Side-chain replacements in a nanobody against a ribonuclease P protein

The target was the protein component of ribonuclease P, the enzyme that trims precursor tRNAs, from Flavobacteriales.

Target sequence: MQNFKYPKEEKLKKTNEIALLFEKGKWRTCENLRIILLKDKPSLPIESSKFGVSVSKRYFKKAVHRNRVKRLLRECYRLHKDLYKESFGEKTLAMLFWVSPEMPQKFQDVEVQFIRLCQSQKK

Starting nanobody (VHH) sequence: QVQLQESGGGLVQPGGSLRLSCAASGFTEYEVNAYWVRQAPEKGLEWVSTIVIDVEIIFYADSVKGRFTVSRDNAKNTLYLQMNSLKPEDAAQYYCAKKAADPSGRQRTYRGQGTQVTVSS

Backbone model:
Amino acid sequence: MQNFKYPKEEKLKKTNEIALLFEKGKWRTCENLRIILLKDKPSLPIESSKFGVSVSKRYFKKAVHRNRVKRLLRECYRLHKDLYKESFGEKTLAMLFWVSPEMPQKFQDVEVQFIRLCQSQKK
Amino acid sequence: QVQLQESGGGLVQPGGSLRLSCAASGFTEYEVNAYWVRQAPEKGLEWVSTIVIDVEIIFYADSVKGRFTVSRDNAKNTLYLQMNSLKPEDAAQYYCAKKAADPSGRQRTYRGQGTQVTVSS
């Protein structure tokens, strides 16, 4: 049975984790998605997986629009967490960005890109 | 070649303000994010702020939120750190750093030599 939850302990909020992510993480881009991601490794162990989302005021001036896109990004993670872990690893820090002024018309517009982003990491 | 040069440090009294600059030159790669870190004597590096350049999203350490502001001047390829309400614990060598990527996706981080901020007490 797949886990479709996005609990508090998986949310990227701690200042030291955000700092580490932007310092040591690597950027990937797929269409309108950009992700910065730091994988667990012996020299830099990750205690637990954390995932966050962000949408810029540069692209959407109204908070209601930014919150809608954020919810779509979170939904992608919740519904495809198994693919995400298979693609990026069991323990990661990551933040996902929507980098376009174009509002997605439906969830599937974002979902297809998220799946492609994950699949680009599988060899 | 790529160069980052910080400037604007100096001596201020508690409650004072400084604006640090980080001028960049020689980049042929696309810049993805930039950040400020600081190092006080006998302490490790402390993250201050990050800007995700193309989307202009800025994150701040809790210790500086509301007092420090990052901005950019794209025409001058210069990053700024406006520091207000300075405290003795803000005294440190401040470094800017930039992460950039080449067309193959290889990513590098560049860091300047830093500028000293001293807050008298």
């Amino acid at each position: 049975m797949q886990n479709f939850k996005y609990p508090k302990e998986e949310k990227l909020k701690k200042t030291n984790e955000i700092a580490l992510l932007f310092e040591k993480g690597k950027w990937r881009t797929c269409e309108n998605l950009r992700i910065i991601l730091l994988k667990d490794k012996p020299s830099l162990p990750i205690e637990s997986s954390k995932f966050g989302v962000s949408v810029s005021k540069r692209y959407f001036k109204k908070a209601v629009h930014r919150n809608r896109v954020k919810r779509l990004l979170r939904e992608c993670y919740r519904l495809h967490k198994d693919l995400y872990k298979e693609s990026f690893g069991e323990k990661t820090l990551a933040m996902l960005f929507w980098v376009s002024p174009e509002m997605p018309q439906k969830f599937q517009d974002v979902e297809v890109q998220f799946i492609r982003l994950c699949q680009s990491q599988k060899k | 070649q790529v160069q980052l040069q910080e400037s604007g440090g100096g001596l201020v009294q508690p409650g004072g303000s400084l604006r640090l600059s980080c001028a960049a030159s020689g980049f042929t790669e696309y810049e993805v994010n930039a950040y400020w870190v600081r190092q006080a004597p006998e302490k490790g590096l402390e993250w201050v702020s990050t800007i995700v350049i193309d989307v202009e999203i800025i994150f701040y350490a809790d210790s500086v939120k509301g007092r420090f502001t990052v901005s950019r001047d794209n025409a001058k390829n210069t990053l700024y750190l406006q520091m207000n309400s300075l405290k003795p614990e803000d005294a440190a060598q401040y470094y800017c750093a930039k992460k950039a990527a080449d067309p193959s996706g290889r990513q590098r981080t560049y860091r300047g030599q830093g500028t000293q901020v001293t807050v008298s007490s």

The site included a helix carrying T15, A19, F22 and E23, strands bearing K26, W27, R34, M95 and F97, and the loop residues G25, S56, R58, Y59 and V99. Numbering is sequential along each chain and follows no antibody scheme.

Each design was made from, and compared with, the best one so far, called the template. All structures and binding effects were predicted by computation, and none was measured experimentally.

1. With D54→E + I57→T in CDR2, predicted affinity increased. The longer glutamate kept the salt bridge to target R34 and the backbone hydrogen bond to R58, and also reached V99. Isoleucine had rested against target S56 and F97, whereas threonine only grazed S54 and S56. Binder N33 lost its packing against target W27, and binder E56 its salt bridge to target R58. Neither replacement could be credited alone, and both entered the template.

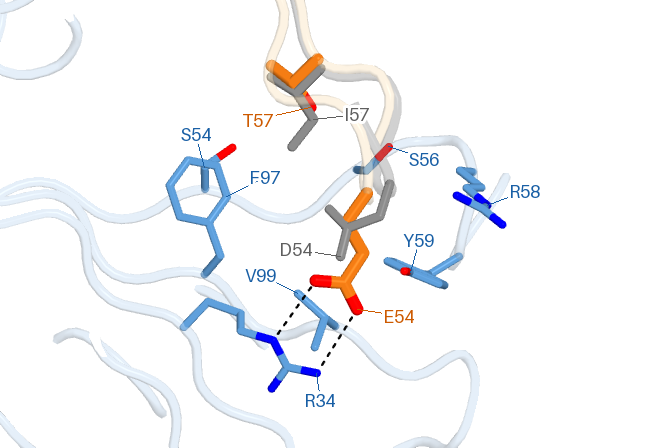
D54→E + I57→T, with old side chains in gray, new ones in orange and target residues, including R34, S56, R58, F97 and V99, in blue. These views use one predicted model apiece and draw its polar contacts as dashes; only those that persist from model to model count as bonds in the text.

2. The CDR2 replacement F59→N scored far below the template. Phenylalanine had lain against a hydrophobic patch formed by target I18, F22 and M95. The variant could not be placed reliably on the target, plausibly because a small polar amide was a poor cover for that surface. F59 was retained.

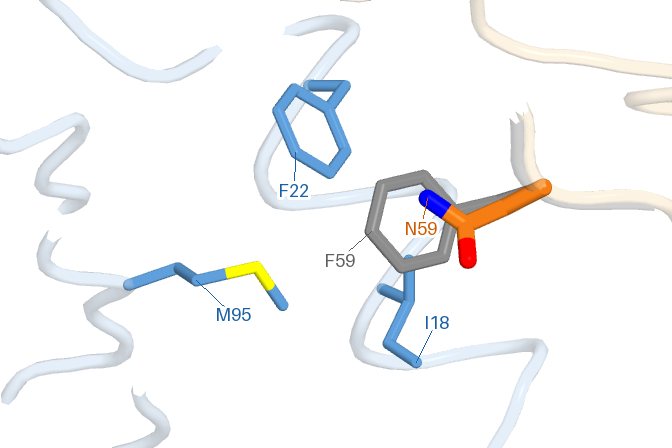
F59→N laid onto the template's pose, beside target I18, F22 and M95.

3. Q107→Y, in CDR3, was predicted to bind much more weakly. Glutamine had lain along target K26 and W27 and hydrogen-bonded to the W27 backbone. No dependable binding arrangement emerged for the variant, so a poor fit of the rigid ring against this strand was only an inference. The template was unchanged.

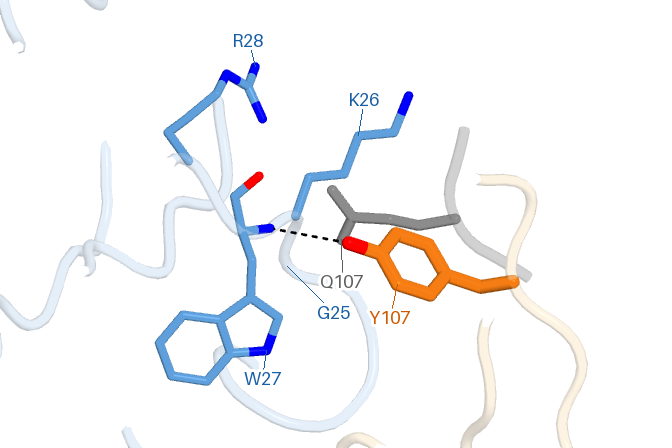
Q107→Y near target G25, K26, W27 and R28.

4. After E54→R in CDR2, predicted affinity decreased sharply. Glutamate had paired with target R34 and contacted R58 and V99, while the variant's position on the target was uncertain. Reversing the charge presumably exchanged a salt bridge for repulsion from two target arginines. E54 stayed.

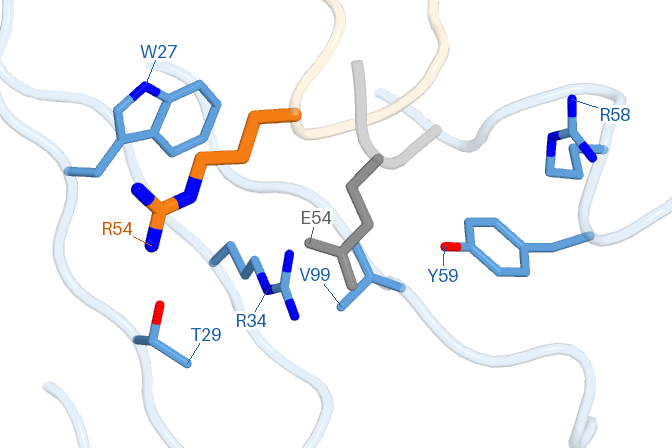
E54→R with target residues including W27, R34, R58 and V99.

5. The modelled interface deteriorated greatly with V55→N in CDR2. Valine had nestled among target Y59, F97 and V99. Asparagine preserved the backbone hydrogen bond to target S56 and lay against S56 and Y59, but no longer engaged F97 or V99. Lost hydrophobic contact was the likely cost, and valine was kept.

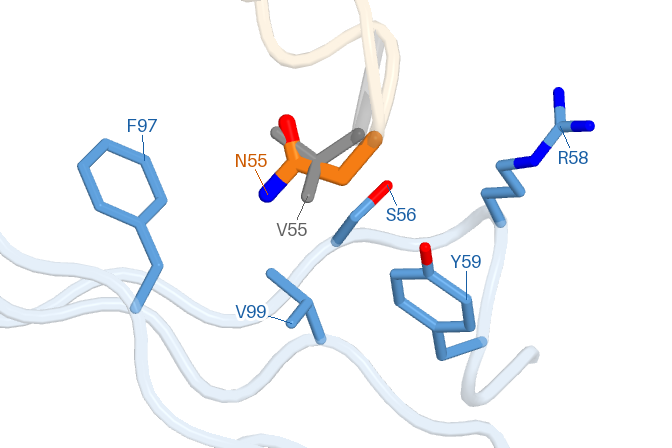
V55→N among target S56, R58, Y59, F97 and V99.

6. For N33→M in CDR1, predicted affinity was much lower. Asparagine had hydrogen-bonded to target W27 and to the backbone of F22. The variant yielded no trustworthy complex, perhaps because the longer, nonpolar methionine could not reproduce those bonds. It was set aside.

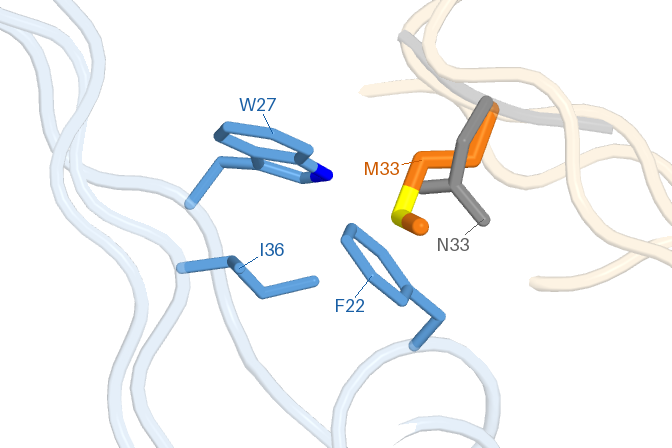
N33→M superimposed on the template's pose, near target F22, W27 and I36.

7. The CDR1 replacement Y30→K scored above the template. Neither tyrosine nor lysine touched the target consistently. Elsewhere, binder E56 came to rest against target R58, and binder F59 against target F97. The effect may have been indirect, since contacts at position 30 did not explain it. K30 was carried forward.

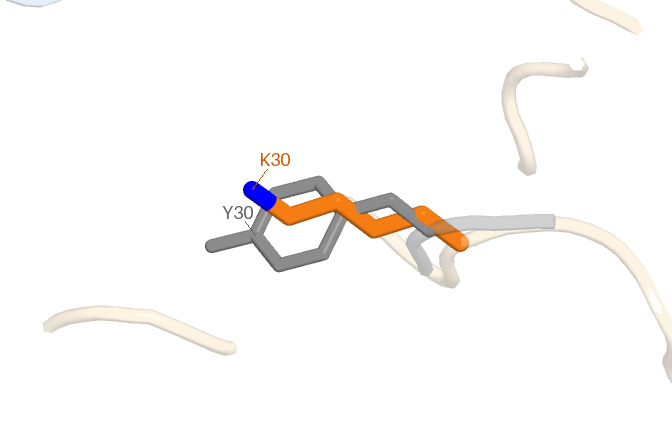
Y30→K, with no target residue close enough to be drawn.

8. With T50→Q in CDR2, the nanobody was predicted to bind far more weakly. Both side chains touched target F22, but the surroundings shifted. Binder V32 lost its contact with target W27, binder N33 its hydrogen bond to that residue, and binder V52 its contact with target F97. New contacts from binder E54 and V55 to target W27, and from binder E56 to target S56, did not compensate. The longer glutamine may have wedged the surfaces out of alignment, and T50 remained.

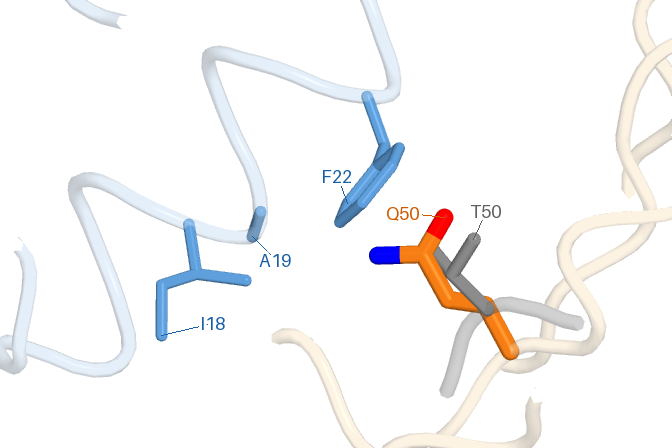
T50→Q beside target I18, A19 and F22.

9. Q107→Y was tried again, now on the template containing K30, and predicted affinity decreased steeply. Tyrosine kept the contact with target K26 and the hydrogen bond to the W27 backbone, but lacked glutamine's packing against W27. Binder N33 also lost its hydrogen bond to target W27, and binder E54 its contact with target V99. Preserving the bond to the strand was apparently not enough, and Q107 was retained.

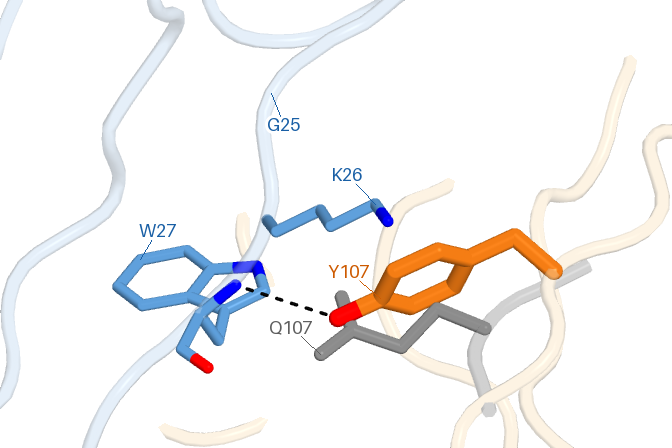
Q107→Y alongside target G25, K26 and W27.

10. At the same CDR3 position, Q107→W scored far below the template. Tryptophan touched target W27 but gave up both the K26 contact and the hydrogen bond to the W27 backbone. Together with the tyrosine designs, this suggested that slender, flexible glutamine combined packing and hydrogen bonding in a way these rings could not. The template stood.

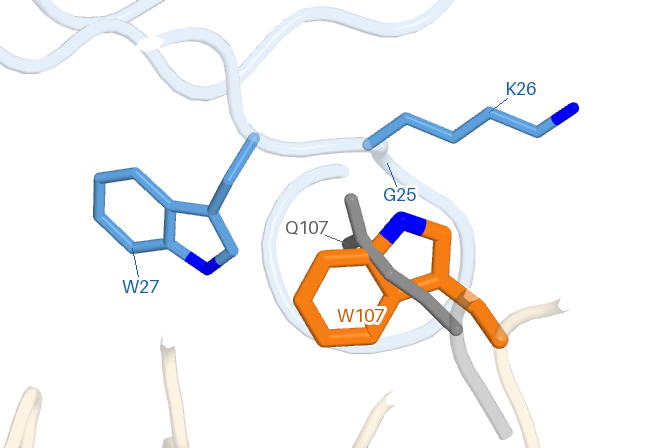
Q107→W alongside target G25, K26 and W27.

11. The modelled interface improved with V32→L in CDR1. Like valine, leucine leaned against target W27, and binder V55 gained packing against target S56. The extra reach of leucine may have given a snugger fit to the indole ring while keeping the contact nonpolar. L32 joined the template.

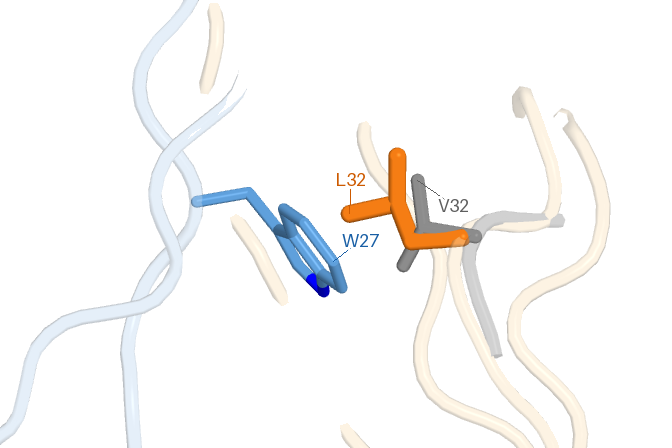
V32→L next to target W27.

12. Predicted affinity was far lower for V55→P + K99→T, in CDR2 and CDR3 respectively. Proline retained valine's packing partners but, having no backbone NH, lost the hydrogen bond to target S56. Lysine had hydrogen-bonded to the backbone of target E23 and G25, at the end of the helix, whereas the shorter threonine made no lasting contact. Binder E54 exchanged its salt bridge with target R34 for a backbone hydrogen bond and lost its links to R58 and V99, while binder E56 gained a backbone hydrogen bond to target S56. The penalty could not be divided between the replacements, and neither was kept.

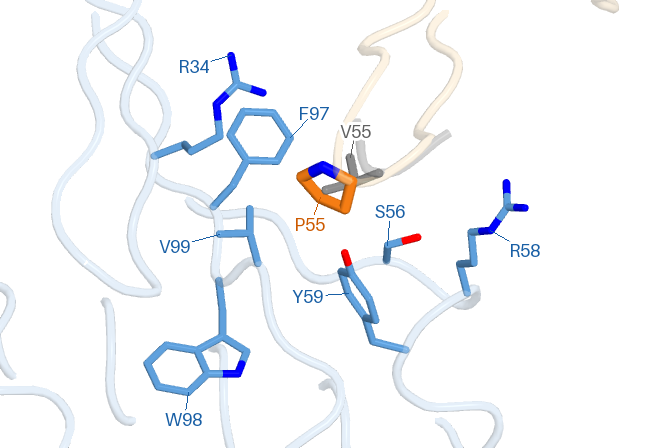
V55→P with target residues including R34, S56, Y59, F97 and V99.

13. With N33→L in CDR1, the modelled interface deteriorated severely. Leucine touched target F22 and W27 but made neither of asparagine's hydrogen bonds, and binder Y35 lost contact with target E23. As with methionine, a nonpolar side chain seemed unable to substitute for the amide, despite the aromatic surroundings. N33 stayed.

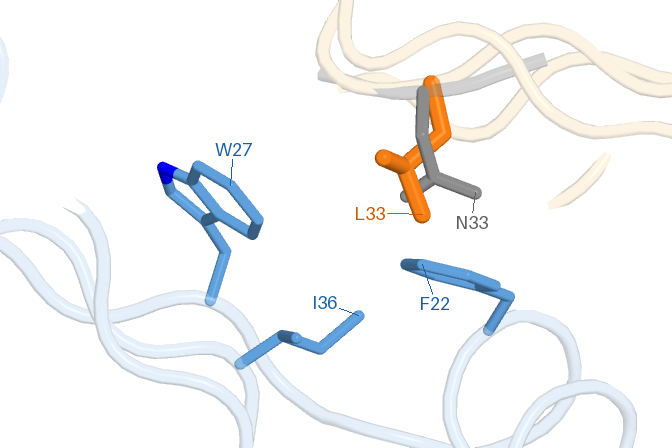
N33→L near target F22, W27 and I36.

14. V52→F in CDR2 left predicted affinity about the same. Phenylalanine kept valine's contacts with target W27 and F97, lost F22 and reached R34 and V99. Binder N33 and T57 gained packing against target F22 and F97 respectively, while binder V55 and E56 lost theirs against target F97 and R58. Gains and losses appeared to cancel, and the template kept V52.

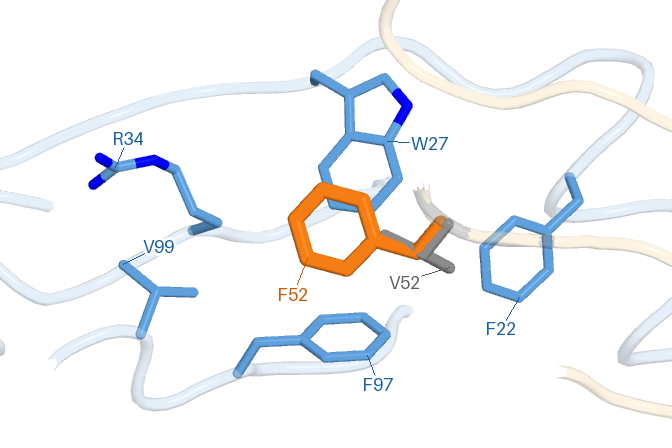
V52→F among target F22, W27, R34, F97 and V99.

15. The design with F59→L + K99→H, in CDR2 and CDR3 respectively, was predicted to bind much more weakly. Phenylalanine had covered target F22 and M95, and lysine had bonded to the backbone of target E23 and G25. Both new side chains may have fallen short of those partners, but the complex was too uncertain to show this, and their effects were not separated. Neither was adopted.

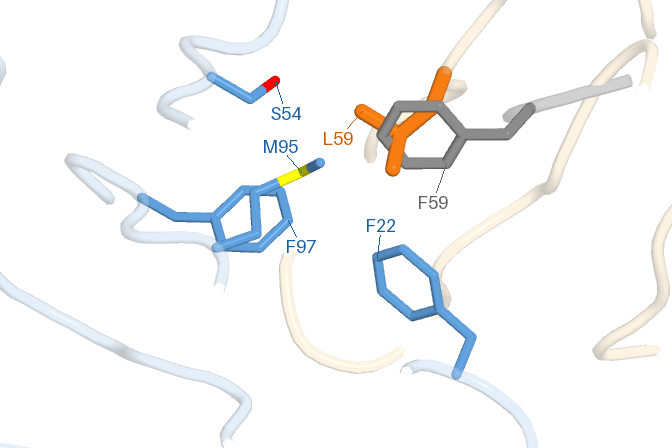
F59→L beside target F22, S54, M95 and F97.

The best overall was design 11, carrying Y30→K + V32→L + D54→E + I57→T. It scored far above the starting nanobody, and its interface was modelled with confidence. In that model, binder T57 hydrogen-bonded to target S56, and binder E56 again formed a salt bridge with target R58.

Final sequence: QVQLQESGGGLVQPGGSLRLSCAASGFTEKELNAYWVRQAPEKGLEWVSTIVIEVETIFYADSVKGRFTVSRDNAKNTLYLQMNSLKPEDAAQYYCAKKAADPSGRQRTYRGQGTQVTVSS

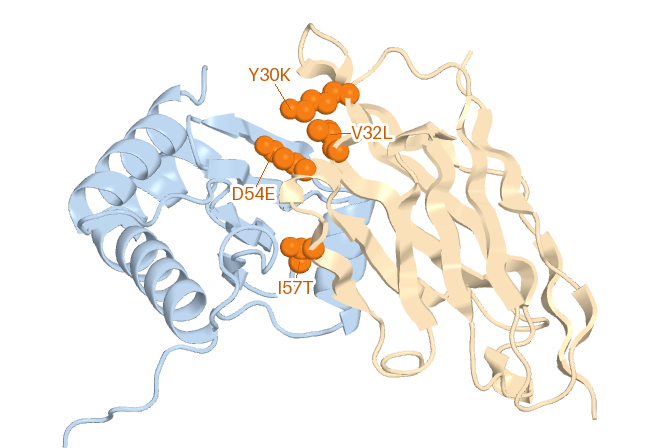
The whole final complex, with the target in pale blue, the binder in pale orange and side chains that differ from the start as orange spheres.

For this target, the predictions favored hydrophobic cover for F22, W27, M95, F97 and V99, supplied by binder L32, V52, V55 and F59, with phenylalanine also tolerated at 52. They favored precisely placed polar groups as well: binder N33 bonding to target F22 and W27, binder Q107 following the target strand at W27, and acidic binder residues at 54 and 56 facing target R34 and R58. Binder K99 reached the backbone at the end of the target helix, although it was never replaced alone, and K30 was preferred without any steady contact.

The predictions disfavored a positive charge at binder position 54, asparagine at the hydrophobic positions 55 and 59, nonpolar side chains at 33, large aromatic rings at 107 and the longer glutamine in place of T50. Added bulk fared best where it extended an existing contact and left the neighboring hydrogen bonds intact.